Antibody recognition of a DsrE family protein

This site on a DsrE family protein from the Terrabacteria group posed a problem of mixed charge. Arginines lay among glutamates, aspartates and small hydrophobic patches, so a side chain attracted to one neighbour could be repelled by the next.

Target: MAASEQSTLVVLTTGKEAFVRANAVLQMTLMVRKTGGMAVELLLLGPGVEILRSNQKNSAQFEQQLGELRRAGVRISVCEVSLANLGLTRDQMFDADVVKGGVEVGTRVGQGWNVLTF

Starting antibody Fv: VH: QVQLVQSGAEVKKPGASVKVSCKASGYTISNYDIHWVRQAPGQGLEWMGYITISVGWIKYNEKFRGKATMTSDTSASTAYMELSSLRSDDTAVYYCARKSYLSRALDYWGQGTTVTVSS VL: DIVMTQSPSTLSASVGDRVTITCKASQDVSAFLAWYQQKPGKAPKLLISQATTLQSGVPSRFSGSGSGTEFTLTISSLQPDDFATYFCQQYLDKPWTFGQGTKLEIK

Numbering is sequential along each chain; antibody residues are marked heavy or light, and all other numbered residues are the target's. Every structure and binding outcome here was predicted by computation rather than measured.

1. Tyrosine in place of light Lys94 lowered predicted affinity. The lysine had formed a salt bridge with Asp97, which a neutral ring cannot reproduce. That loss may have mattered, but the variant could not be modelled reliably.

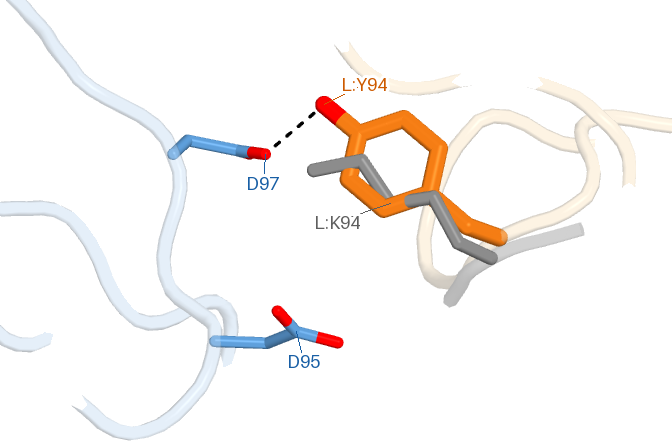
Tyrosine (orange) in place of light Lys94 (gray), with target Asp95 and Asp97 (blue). Only one of the repeated predictions is pictured each time, with dashes for its possible hydrogen bonds; a bond that most other predictions lack is treated as absent in the text.

2. Tyrosine in place of heavy Trp57, with phenylalanine in place of heavy Leu102, was expected to hurt. The tryptophan had rested against Leu83, Arg90 and Val98, while the leucine backbone hydrogen-bonded to Arg108 and Gln111. The new arrangement was uncertain, and neither edit could be blamed alone.

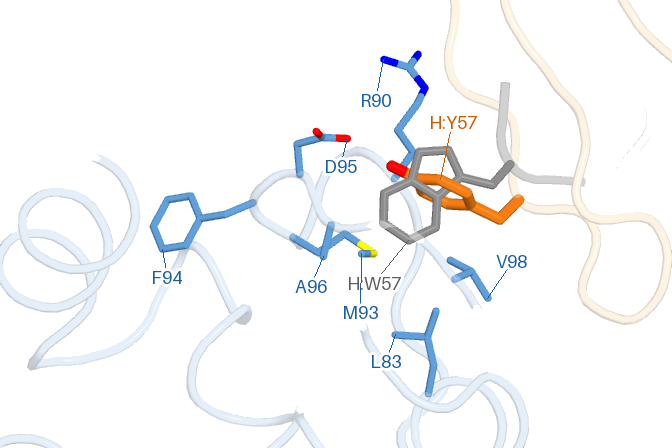
Tyrosine in place of heavy Trp57, with target residues including Leu83, Arg90 and Val98.

3. Predicted affinity was lower with methionine in place of heavy Thr52. The threonine had lain against Val98. No dependable position emerged for the methionine, so the cause remained open.

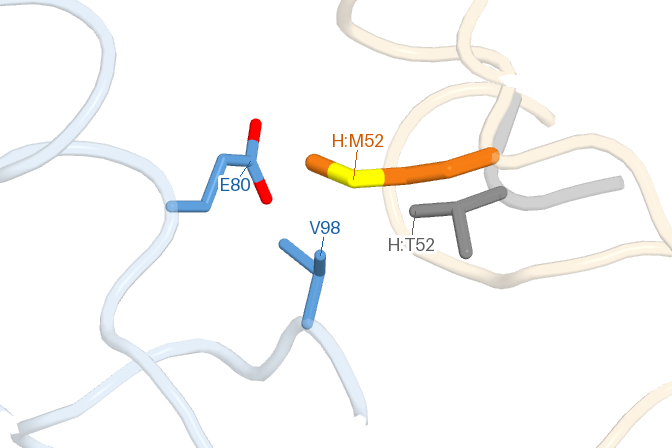
Methionine in place of heavy Thr52, with target Glu80 and Val98.

4. Threonine in place of heavy Lys59 was expected to help and entered the working design. The lysine, in CDR-H2, had held a positive charge near Arg90; the short, neutral threonine only grazed that arginine, probably relieving repulsion. Elsewhere, the backbones of heavy Tyr101 and light Tyr91 gained hydrogen bonds to Arg108 and Arg75, respectively.

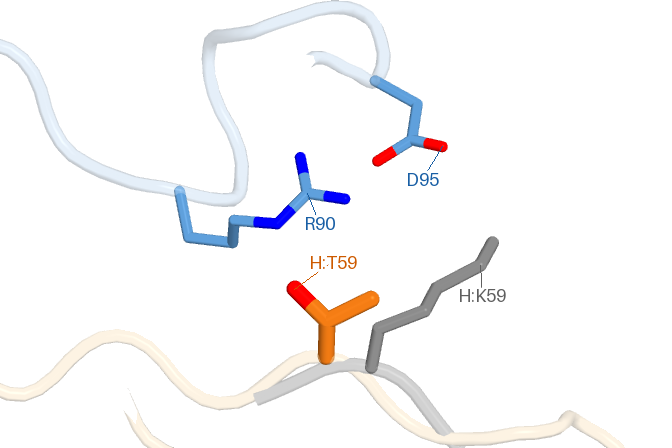
Threonine in place of heavy Lys59, with target Arg90 and Asp95.

5. With threonine in place of heavy Arg104 and serine in place of light Asp28, predicted affinity was much lower. The arginine, although close to Arg75 and Arg108, had formed salt bridges with Glu41 and Glu104, and the aspartate had paired with Arg33. Losing these pairings was a plausible cause, but there was no trustworthy structure and the two edits could not be separated.

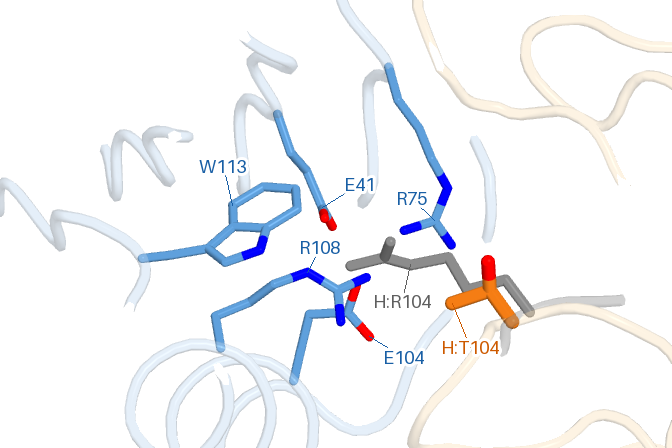
Threonine in place of heavy Arg104, with target Glu41, Arg75, Glu104 and Arg108.

6. Serine in place of heavy Thr52 left predicted affinity about the same, and threonine stayed. Both touched Val98, suggesting that the threonine methyl group contributed little.

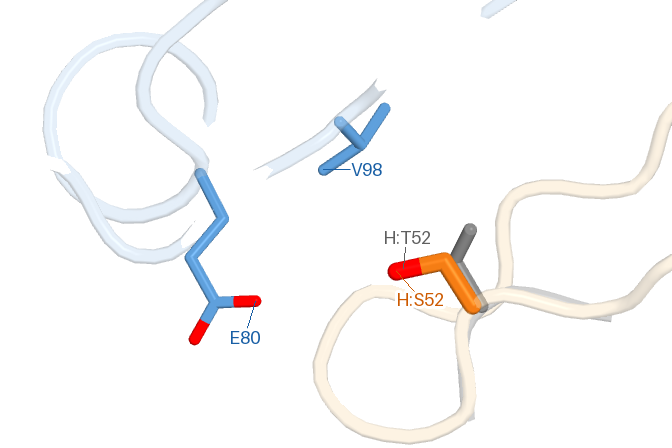
Serine in place of heavy Thr52, with target Glu80 and Val98.

7. Arginine in place of light Phe32 was expected to hurt greatly. The CDR-L1 ring had lain against both Glu41 and Arg75. A neutral face can adjoin either charge, whereas a cation might be repelled by the target arginine, though the modelled complex was too uncertain to show this.

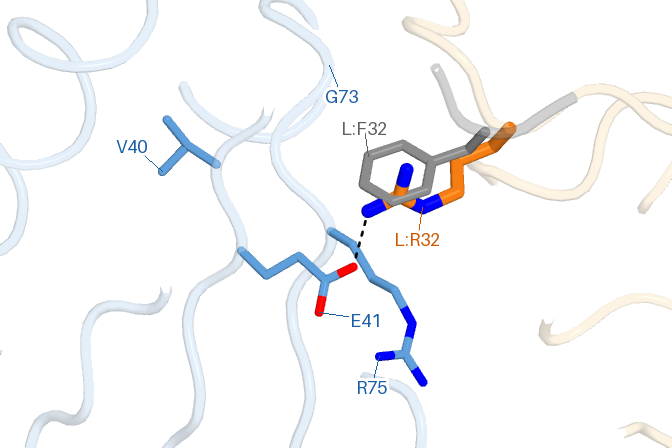
Arginine in place of light Phe32, with target Glu41, Gly73 and Arg75.

8. Glycine in place of heavy Lys99 gave lower predicted affinity. In the working design, this lysine sat near Arg75 but also formed a salt bridge with Asp97. Glycine made no lasting contact, and further along CDR-H3, heavy Tyr101 lost its bond to Arg108 and heavy Arg104 its bridge to Glu104. A more flexible loop may have compounded the missing charge.

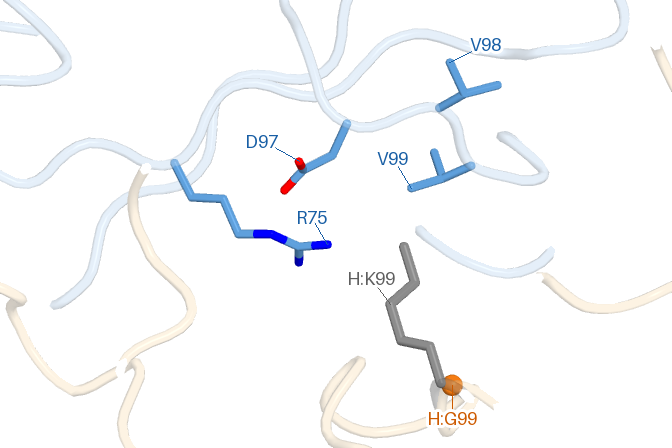
Glycine in place of heavy Lys99, with target Arg75, Asp97, Val98 and Val99.

9. The variant with lysine in place of light Phe32 had lower predicted affinity. Lysine traded the ring's packing for a salt bridge with Glu41, but came near the like charge of Arg108. Light Asp28 gained contact with Ala72, while heavy Tyr101 and heavy Leu102 lost backbone bonds to Arg108, and the latter also to Gln111. The new ion pair apparently did not repay these losses.

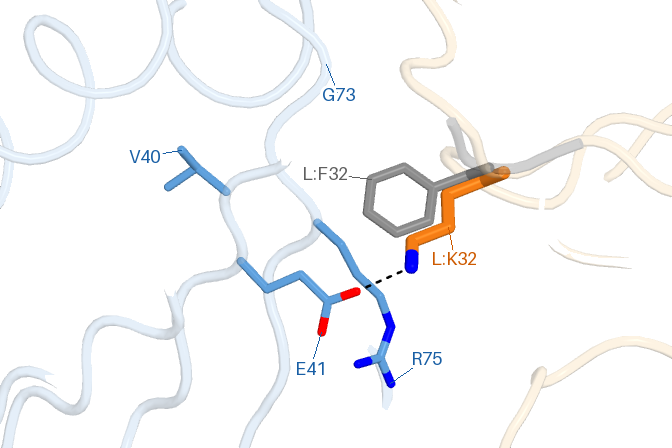
Lysine in place of light Phe32, with target Glu41, Gly73 and Arg75.

10. Serine in place of heavy Leu102, with tryptophan in place of light Lys94, was expected to make little difference and was not kept. Serine preserved the bonds to Arg108 and Gln111, which used only the backbone. Tryptophan exchanged the lysine's salt bridge, by then with Asp95, for packing along Asp95, Ala96 and Asp97. Heavy Tyr50 gained a hydrogen bond to the Ala96 backbone, and heavy Tyr101 lost its bond to Arg108. Gains and losses may have cancelled.

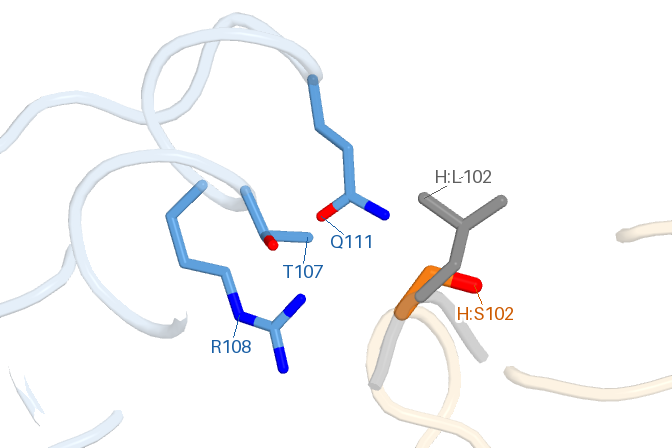
Serine in place of heavy Leu102, with target Thr107, Arg108 and Gln111.

11. Tyrosine in place of heavy Thr52 and glutamate in place of heavy Leu102 gave much higher predicted affinity, and both joined the working design. The ring reached beyond Val98 to Glu80 and Val99. The glutamate lay against Thr107 and kept the backbone bond to Gln111, though not that to Arg108. Heavy Tyr50 bonded to the Ala96 backbone, and heavy Trp57 added packing and a hydrogen bond at Asp95. A fuller fit of CDR-H2 was a possible explanation, but neither edit was tested alone.

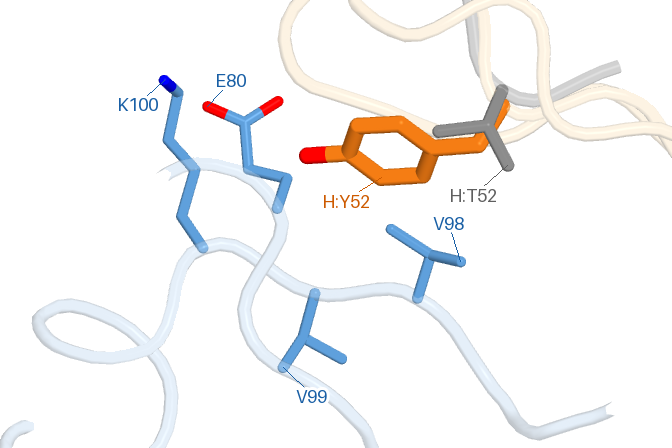
Tyrosine in place of heavy Thr52, with target Glu80, Val98, Val99 and Lys100.

12. Isoleucine in place of light Val29 was expected to help and was carried forward. Neither residue made persistent contact with the target. Light Gln27 gained a hydrogen bond to the Arg70 backbone, while heavy Tyr52 lost touch with Val99. The larger side chain may have acted indirectly, by adjusting the shape of CDR-L1.

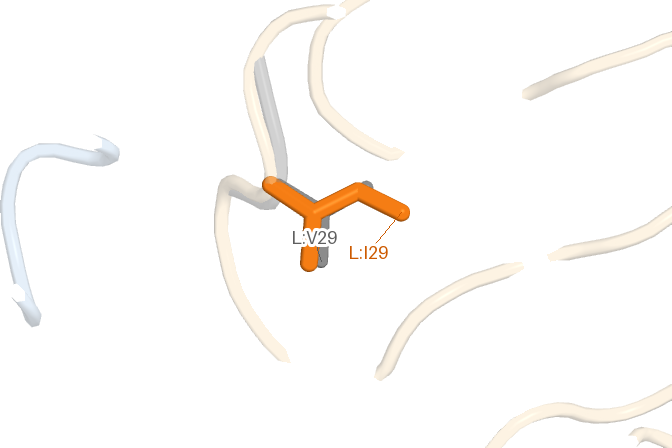
Isoleucine in place of light Val29, with no target residue near enough to be drawn.

13. Predicted affinity was far lower with arginine in place of heavy Tyr101. The tyrosine had nestled among Val99, Val103, Glu104 and Thr107 and hydrogen-bonded to the Lys100 backbone. Arginine retained only the Val103 contact and the backbone bond to Arg108. Heavy Glu102 also bonded to Arg108, but this seemingly could not replace the ring's broad fit.

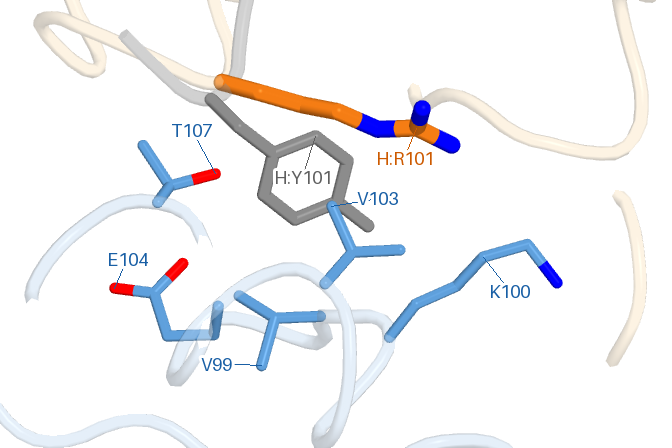
Arginine in place of heavy Tyr101, with target Val99, Lys100, Val103, Glu104 and Thr107.

14. Together, aspartate in place of heavy Gly56 and tyrosine in place of heavy Arg104 were expected to hurt. Aspartate, like glycine, only brushed Arg90. Tyrosine met Arg75, Val99, Glu104 and Arg108 and hydrogen-bonded to Glu104, but gave up the salt bridges to Glu41 and Glu104. Heavy Glu102 gained a backbone bond to Arg108, whereas heavy Tyr101 lost its hold on Val99, Lys100 and Glu104. These changes pointed toward the arginine's replacement without isolating it.

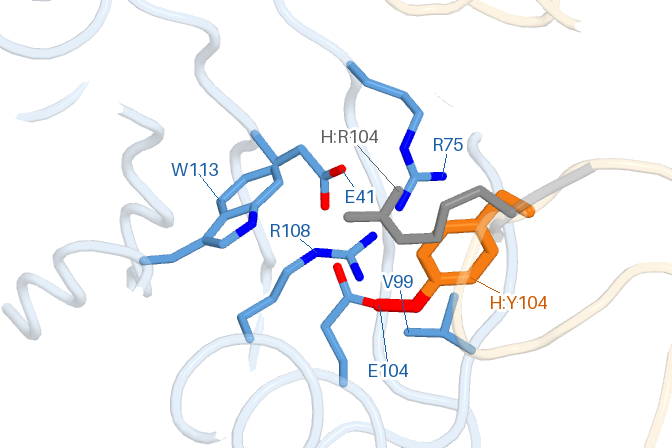
Tyrosine in place of heavy Arg104, with target Glu41, Arg75, Val99, Glu104 and Arg108.

The best design was variant 12, which carried heavy Tyr52, heavy Thr59, heavy Glu102 and light Ile29. Its predicted affinity was much higher than that of the start, and its interface was modelled with confidence.

Final design: VH: QVQLVQSGAEVKKPGASVKVSCKASGYTISNYDIHWVRQAPGQGLEWMGYIYISVGWITYNEKFRGKATMTSDTSASTAYMELSSLRSDDTAVYYCARKSYESRALDYWGQGTTVTVSS VL: DIVMTQSPSTLSASVGDRVTITCKASQDISAFLAWYQQKPGKAPKLLISQATTLQSGVPSRFSGSGSGTEFTLTISSLQPDDFATYFCQQYLDKPWTFGQGTKLEIK

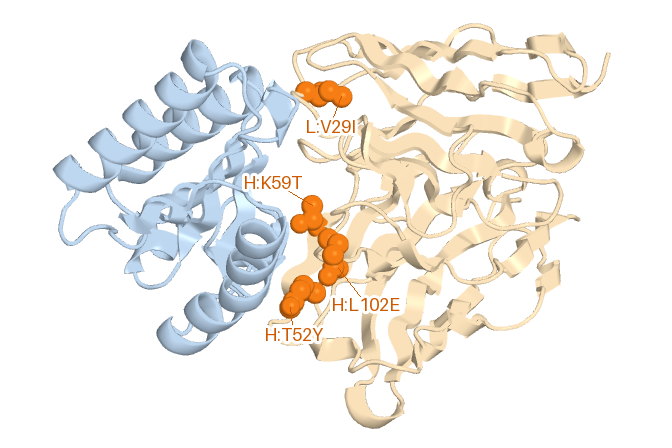
The whole final complex, with the target pale blue, the antibody pale orange and the side chains that differ from the start as orange spheres.

The predictions favored aromatic side chains across this charged surface: heavy Tyr101 against Val99 and Val103, light Phe32 against Glu41 and Arg75, and, on the evidence of paired edits, heavy Tyr52 and heavy Trp57 around Val98. They favored charges that had opposite partners, with heavy Lys99 and light Lys94 near Asp97 and, less certainly, heavy Arg104 at Glu41 and Glu104 and light Asp28 at Arg33. Neutral threonine suited heavy position 59 beside Arg90, and isoleucine suited light position 29. Heavy position 102 hydrogen-bonded through its backbone whether it held leucine, serine or glutamate. The predictions argued against placing a lysine beside Arg90, removing salt bridges without compensation, or trading the rings at light position 32 and heavy position 101 for cations.